# Side-chain replacements in a minibinder for 3-dehydroquinate dehydratase

The target is 3-dehydroquinate dehydratase: MATLLVLHGPNLNLLGTREPGVYGAVTLAQINQDLEQRARAAGHHLLHLQSNAEYELIERIHAARSEGVDFILINPAAFTHTSVALRDALLAVSIPFIEVHLSNVHKREPFRHHSYFSDVAVGVICGLGASGYRLALEAALEQLAAS

The starting minibinder is: GPADYYDIDYQNLTEEKVYEYMALYGEGTSMGYLRVLAFIFDALYPREMYLESQLAAGSPNAEAYRAKLERVQRLMDLADELMDYYWEEIKAAQ

Co-folded model of the target and the binder:
């Protein structure tokens, strides 16, 4: 049994919830529930947090070390391009992580190509929408099994 | 920190409002402007995904959703262009 932590950065809580009565739009709650169900079916425990606040994500990463978290999936959102502090938190706890983005950041302007996380992540998945989270979980489980 | 959360009215966002929010929350620095712009972009992207999904599903509101999508995409493009500008300013200052 391994413990995984999924971190979601700013504004990801707005997925699918911006228009009342909307049919078919995926929400962050549905992403988290799908990941929790998949991890449980594989015999693992999955925790998650979304925050717009840099310090909450940092404190969550620090707590992950003492909780025995084995792998992190992180979509840093806006902090991808701006947060040295969040990068430093991940390095300090030395927990392997996969960086996830819903959009293909490489189709955007050059600034969006820069990430404070990609050079120290196990891998990067971008441009696959919500499926990127599921694929990142599958990759994390393969890494944990190979250890 | 004070830059970790912005109170932005995304429903009524305009190009003029993007500049107003930069002035309000950007703390007068290129990095502060980048942080605000990145937050705005990340709030707009879920709305773009929603509108695209409704158009792909054949929504009876397609005309209105197309117009909203074009506006959202223009604001996202503006945010990207401004982020590039301020990033070049930071690099030039080093």
């Amino acid at each position: 049994m391994a413990t995984l932590l999924v971190l979601h950065g700013p504004n990801l809580n707005l997925l699918g919830t911006r228009e009342p009565g909307v049919y078919g739009a995926v929400t962050l709650a549905q992403i988290n529930q799908d990941l929790e169900q998949r991890a449980r079916a594989a015999g693992h425990h999955l925790l998650h947090l979304q925050s717009n606040a840099e310090y909450e994500l940092i404190e969550r990463i620090h707590a992950a070390r003492s909780e025995g978290v084995d792998f992190i999936l992180i979509n840093p959102a806006a902090f991808t391009h701006t947060s040295v502090a969040l990068r430093d938190a991940l390095l300090a706890v030395s927990i392997p992580f996969i960086e996830v983005h819903l959009s293909n950041v490489h189709k955007r302007e050059p600034f969006r190509h820069h990430s404070y996380f990609s050079d120290v992540a196990v891998g990067v998945i971008c441009g696959l929408g919500a499926s990127g989270y599921r694929l990142a979980l599958e990759a994390a489980l393969e890494q944990l099994a190979a250890s | 920190g004070p830059a970790d959360y912005y109170d932005i009215d995304y429903q009524n966002l305009t190009e003029e409002k993007v500049y107003e929010y930069m002035a309000l929350y950007g703390e007068g620095t290129s990095m502060g402007y980048l942080r605000v712009l990145a937050f705005i972009f990340d709030a707009l992207y879920p709305r773009e995904m929603y509108l695209e999904s409704q158009l792909a599903a054949g929504s009876p509101n397609a005309e209105a959703y197309r117009a909203k999508l074009e506006r959202v995409q223009r604001l996202m493009d503006l945010a990207d262009e401004l982020m590039d500008y301020y990033w070049e300013e930071i690099k030039a200052a080093q």

All structures and changes in binding here are computational predictions, unconfirmed by measurement.

## Around the target's Arg112

Trial 1 changes methionine 83, in the binder's third helix, to tyrosine, and is predicted to weaken binding. Met83 lies against the target's Phe111 and Arg112. The variant cannot be placed reliably on the target, so we can only infer that a rigid ring fits poorly where a flexible chain lay. The starting design remains the running best.

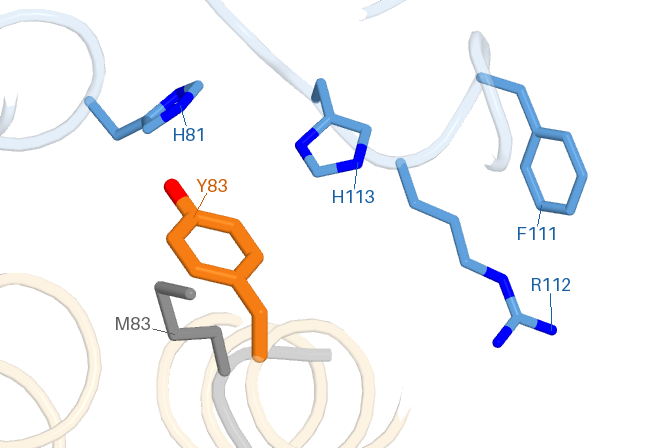
Methionine 83 to tyrosine near the target's Phe111 and Arg112, with the old side chain gray, the new one orange and target residues blue. The close-ups each come from a single predicted structure, whose polar contacts are dashed; the text goes by what most predictions agree on, which may be fewer bonds.

Trial 2, aspartate 42 to serine in the second helix, is predicted to strengthen binding greatly. Asp42 makes a salt bridge with the target's Arg112, touches Ala77 and Ala78, and hydrogen-bonds to the Ala78 backbone. Serine keeps only the packing against Ala78 and adds a hydrogen bond to the target's Asn11. Plausibly, stripping water from a carboxylate here costs more than its interactions repay, while a small neutral hydroxyl is easier to bury. The Ser42 variant becomes the running best.

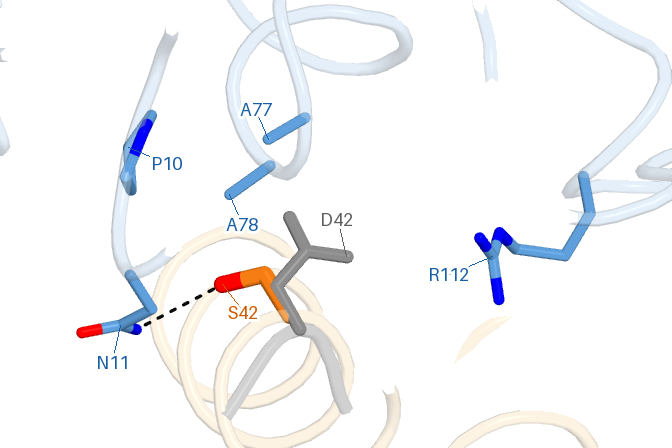
Aspartate 42 to serine, with the target's Asn11, Ala77, Ala78 and Arg112.

In trial 3, aspartate 80 to asparagine in the third helix is expected to hurt. Asp80 forms salt bridges with the target's Arg108 and Arg112. The amide still touches the target's Glu109 and hydrogen-bonds to Arg112, but cannot pair with a charge, and new contacts from the binder's N-terminal loop apparently do not compensate. This position, unlike 42, seems to suit an acid, and Asp80 stays.

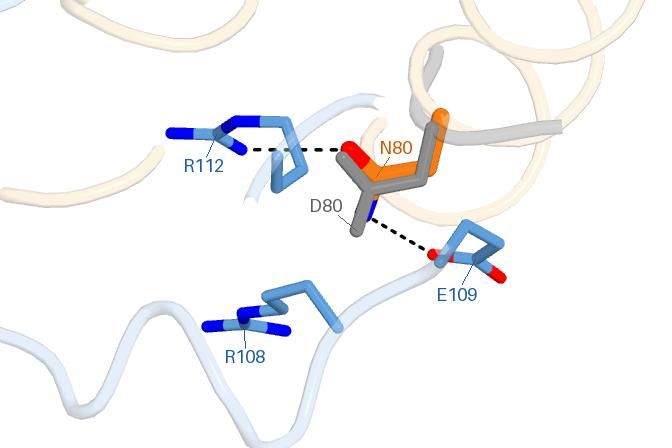
Aspartate 80 to asparagine beside the target's Arg108, Glu109 and Arg112.

## The second helix and the N-terminal loop

Trial 4 combines arginine 47 to alanine with glutamate 48 to arginine, both in the second helix, and is computed to be strongly unfavorable. Arg47 only grazes the target's Glu19, while Glu48 has a salt bridge with its Arg108. Neither new residue holds a contact, and the binder's Asp80 stops packing against Arg108. Reversing a charge next to that arginine is a reasonable suspect, but the trial does not separate the replacements. Neither is kept.

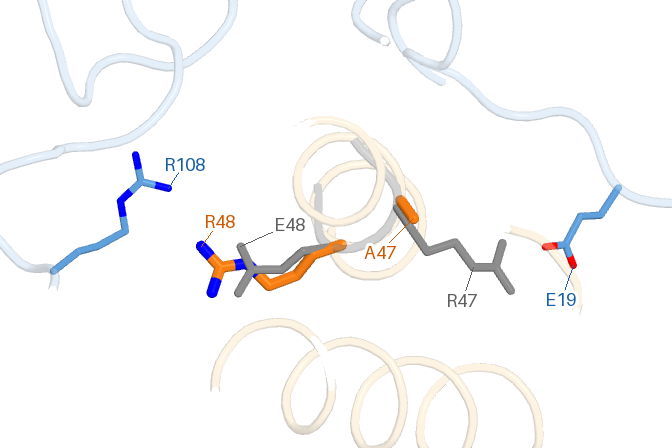
Arginine 47 to alanine and glutamate 48 to arginine, with the target's Glu19 and Arg108.

Trial 5 changes phenylalanine 39 to valine and serine 42 to methionine in the same helix, and the pair is predicted to weaken binding severely. Phe39 nestles among the target's Pro10, Ala78 and Phe79, and both its backbone and Ser42 hydrogen-bond to the target's Asn11. The variant yields no trustworthy complex. Valine may underfill the space left by the ring, methionine may overfill the serine's, or both. The running best is unchanged.

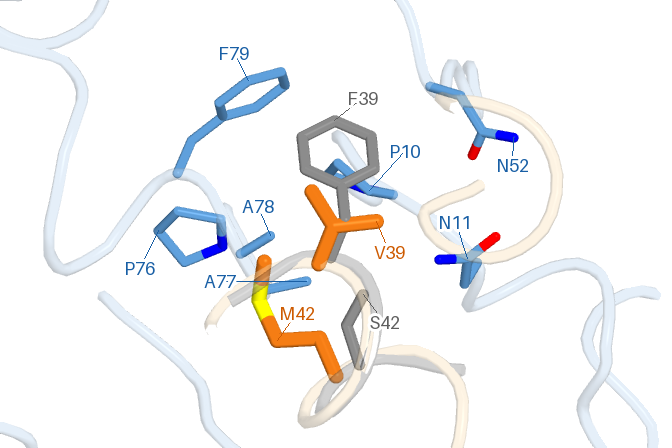
Phenylalanine 39 to valine and serine 42 to methionine, overlaid on the earlier design's pose near the target's Pro10, Asn11, Ala78 and Phe79.

Trial 6, glycine 1 to serine, is computed to be neutral. At the tip of the N-terminal loop, Gly1 just brushes the target's Tyr55, and serine finds no lasting partner. A chain end this loosely engaged probably has little to lose, and glycine stays.

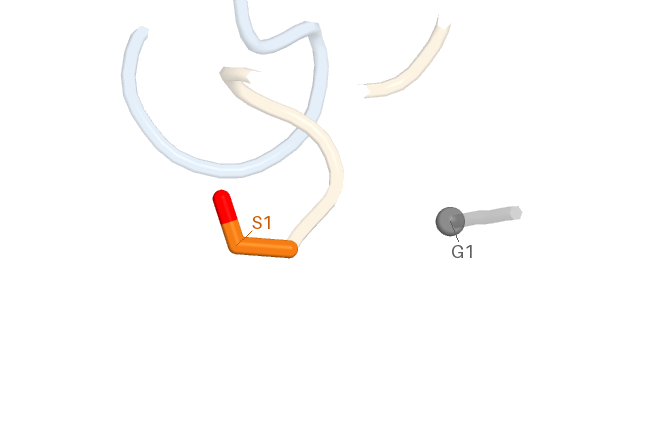
Glycine 1 to serine, with the old binder superposed on the new pose and no target residue near enough to draw.

## Around the target's Phe111 and Phe79

Trial 7 pairs tyrosine 5 to glutamate, in the loop, with aspartate 84 to tyrosine, in the third helix, and is expected to make little difference. Position 5 loses a faint contact with the target's Asn52 and Ala53. Asp84 hydrogen-bonds to the backbone of the target's Phe111 but sits near the like charge of Glu109; tyrosine gives up both and rests against Phe111. Meanwhile the binder's Leu34 shifts from Phe111 to the target's Thr82. Gains and losses may cancel, and neither replacement is carried forward.

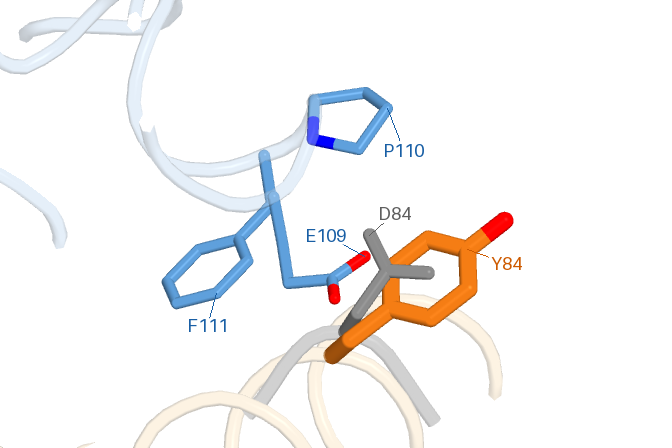
Aspartate 84 to tyrosine by the target's Glu109, Pro110 and Phe111.

Predicted binding also holds steady in trial 8, which takes phenylalanine 41 to tyrosine and aspartate 84 to glutamate. Phe41, in the second helix, lies against the target's Arg108 and Arg112. Tyrosine keeps the Arg112 packing and hydrogen-bonds to Arg108, while the binder's Asp80 loses its packing there. Glu84 retains both the bond to the target's Phe111 backbone and the closeness to Glu109. Both replacements preserve most of the original chemistry, which may explain the result. Phe41 and Asp84 remain.

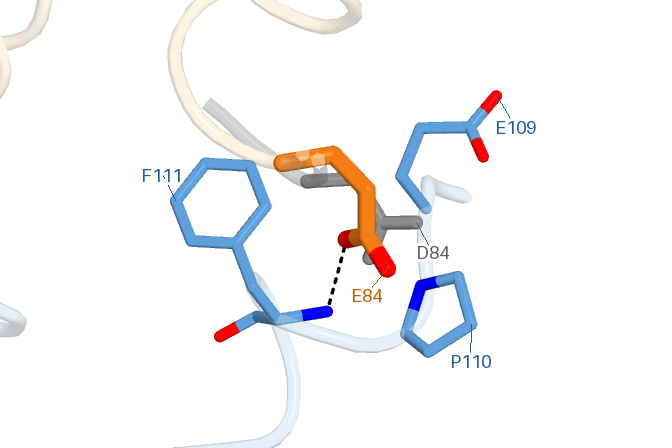
Aspartate 84 to glutamate, with the target's Glu109, Pro110 and Phe111.

Trial 9, phenylalanine 39 to glutamate, is expected to hurt badly. No dependable binding geometry emerges, but the patch that Phe39 covers, the target's Pro10, Ala78 and Phe79, is nonpolar and would offer a carboxylate little in return for its lost water. Because this replacement comes alone, it ties a large predicted loss directly to position 39. Phenylalanine is retained.

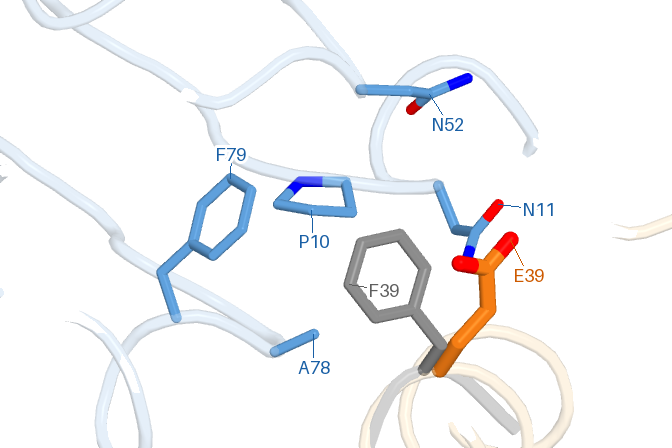
Phenylalanine 39 to glutamate among the target's Pro10, Asn11, Ala78 and Phe79.

In trial 10, methionine 83 to isoleucine is computed to be unfavorable. Isoleucine fails to maintain methionine's contacts with the target's Phe111 and Arg112. Elsewhere in the binder, Leu34 leaves Phe111 for Thr82, Asp4 loses the target's Ala53, and Trp87 picks up its Tyr116. Taken with the tyrosine in trial 1, this suggests that hydrophobicity is not enough and that the site prefers a long, unbranched, adaptable chain. Met83 stays.

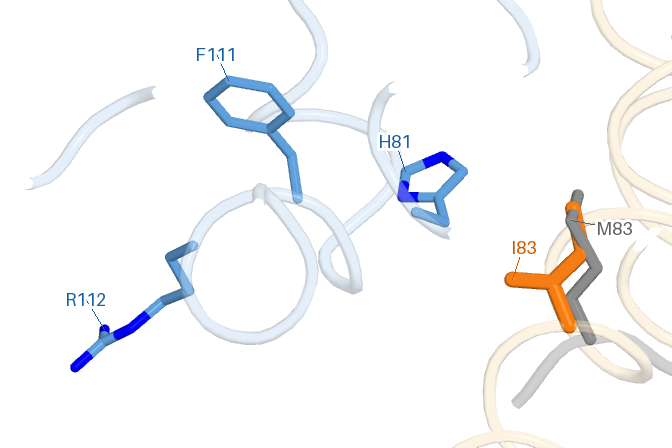
Methionine 83 to isoleucine near the target's His81, Phe111 and Arg112.

## Along the binding face of the second helix

Trial 11 changes proline 46 to valine and leaves predicted binding about the same. Both residues sit against the target's Leu14 and Leu15, so a compact nonpolar side chain seems sufficient. The surrounding shifts are mixed: the binder's Tyr10 engages the target's Asn11, but Ser42 loses its packing against Ala78 and Arg47 approaches the like charge of the target's Arg18. The running best keeps proline.

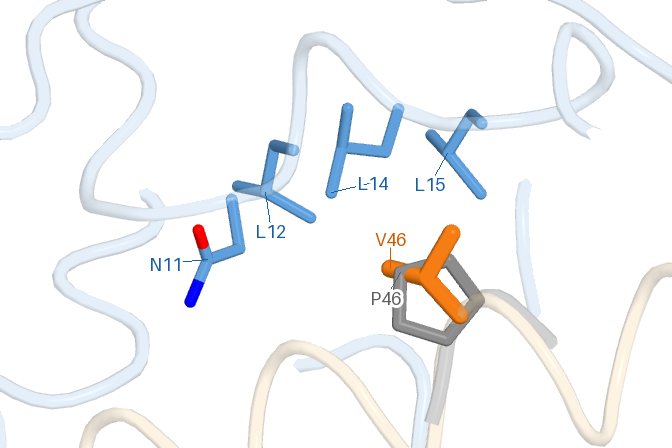
Proline 46 to valine beside the target's Leu14 and Leu15.

Serine 53 to aspartate, in trial 12, is expected neither to help nor to hurt. Ser53 scarcely reaches the target's Ala25, and aspartate makes no persistent contact. At this edge of the interface the new charge can probably stay in water at little cost. The replacement is not adopted.

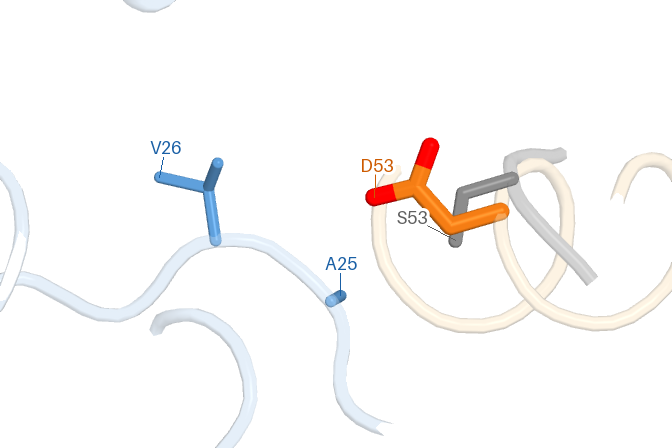
Serine 53 to aspartate near the target's Ala25 and Val26.

Trial 13 joins alanine 38 to valine with arginine 47 to glutamine and is predicted to weaken binding sharply. Valine keeps alanine's contact with the target's Ala78 and also reaches Phe111, while Gln47 loses the marginal contact with the target's Glu19. The binder's Ser42 and Asp80 lose their packing against Ala78 and Arg108 respectively, and Asp84 loses its bond to the Phe111 backbone. The branched valine may wedge the surfaces apart. However, Arg47 is also replaced in trial 4, so it may matter more than its contacts suggest. Both replacements are dropped.

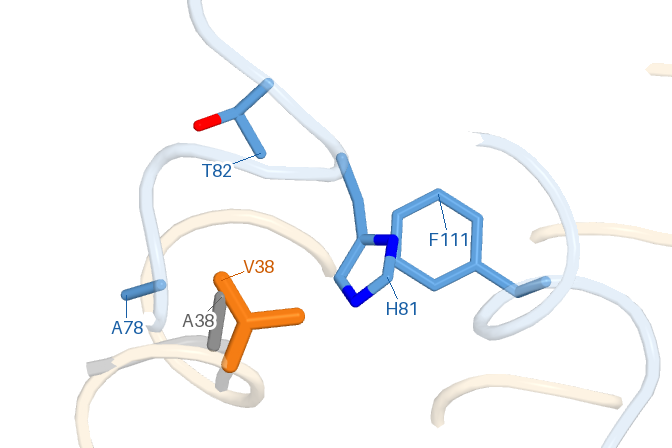
Alanine 38 to valine, with the target's Ala78, His81, Thr82 and Phe111.

Trial 14, alanine 38 to serine alone, is computed to have no appreciable effect. Serine sits against the target's Ala78 as alanine does, and the binder's Asp84 adds a contact with the target's Pro110. This fits a site where small size matters more than polarity, though it does not prove valine responsible in trial 13. Ala38 is kept.

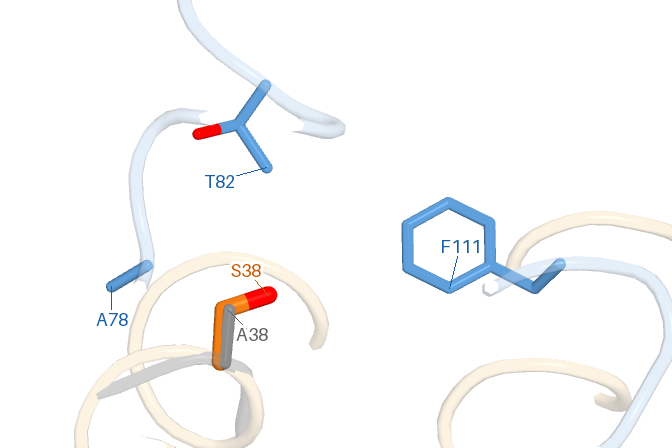
Alanine 38 to serine by the target's Ala78, Thr82 and Phe111.

Trial 15 changes tyrosine 45 to aspartate and tyrosine 50 to phenylalanine, and together they are expected to help. Tyr45 leans on the target's Leu102 and Ser103, and aspartate exchanges that packing for a hydrogen bond to Ser103. The ring at position 50 keeps the target's Ala25 and moves from Glu19 to Val22, a nonpolar partner suited to a ring without a hydroxyl. The binder's Tyr10 also engages the target's Asn11, while Pro46 loses Leu14. Either replacement could account for the predicted gain, and both enter the new running best.

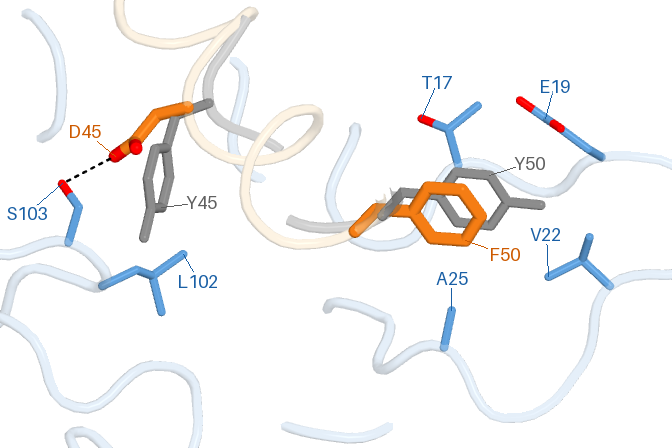
Tyrosine 45 to aspartate and tyrosine 50 to phenylalanine, with the target's Glu19, Val22, Ala25, Leu102 and Ser103.

In trial 16, leucine 37 to threonine with phenylalanine 41 to tyrosine is computed to be highly unfavorable. Neither residue at position 37 has a stable contact with the target, and Tyr41 again hydrogen-bonds to its Arg108 and lies against Arg112. The target's Glu19 loses a hydrogen bond from the binder's Tyr65 and gains a contact with Phe50. These changes hardly explain so large a loss. Since Tyr41 is tolerated in trial 8, threonine, a poor helix former, may be unsettling the binder itself, but the backgrounds differ and neither replacement is isolated. The pair is set aside.

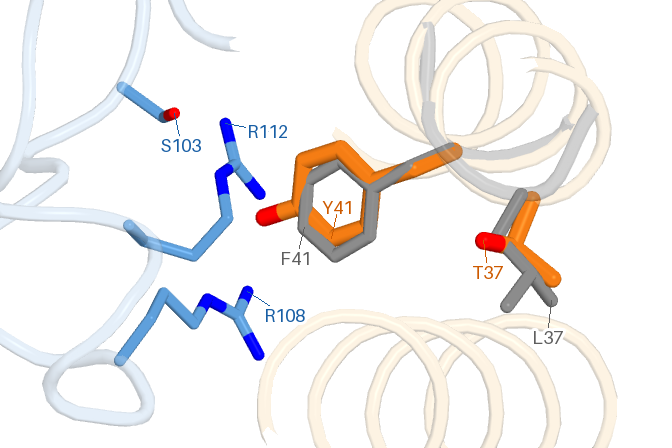
Leucine 37 to threonine and phenylalanine 41 to tyrosine, with the target's Ser103, Arg108 and Arg112.

## The whole interface

The best design overall comes from trial 15. It carries aspartate 42 to serine, tyrosine 45 to aspartate and tyrosine 50 to phenylalanine, has a confidently modelled interface, and is predicted to bind far more strongly than the start.

Its sequence is: GPADYYDIDYQNLTEEKVYEYMALYGEGTSMGYLRVLAFIFSALDPREMFLESQLAAGSPNAEAYRAKLERVQRLMDLADELMDYYWEEIKAAQ

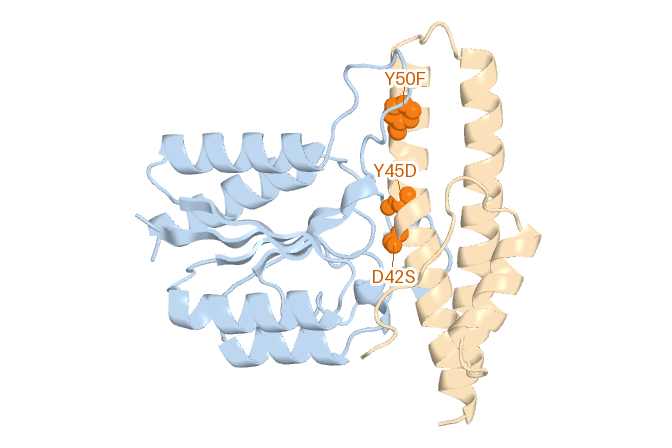
The whole final complex, with the target pale blue, the binder pale orange and side chains that differ from the start as orange spheres.

On the binder's second helix, the predictions favor phenylalanine at 39, covering the target's Pro10, Ala78 and Phe79, with small residues nearby: alanine or serine at 38, and a neutral serine at 42 that hydrogen-bonds to the target's Asn11. Proline or valine suits position 46, by the target's Leu15. Asp45 and Phe50 are favored as a pair, offering a hydrogen bond to the target's Ser103 and a nonpolar ring to its Val22 and Ala25.

On the third helix, they favor an acid at 80 for the target's Arg108 and Arg112, and a flexible methionine at 83 against its Phe111 and Arg112. Binder positions 1, 5, 53 and 84 appear tolerant of the replacements tried.

The predictions argue against an acid at 39 or 42, a neutral amide at 80, and a ring or branched chain at 83. On the less certain evidence of paired replacements, they also favor avoiding extra bulk at 38 and 42 and keeping the binder's Leu37, Arg47 and Glu48.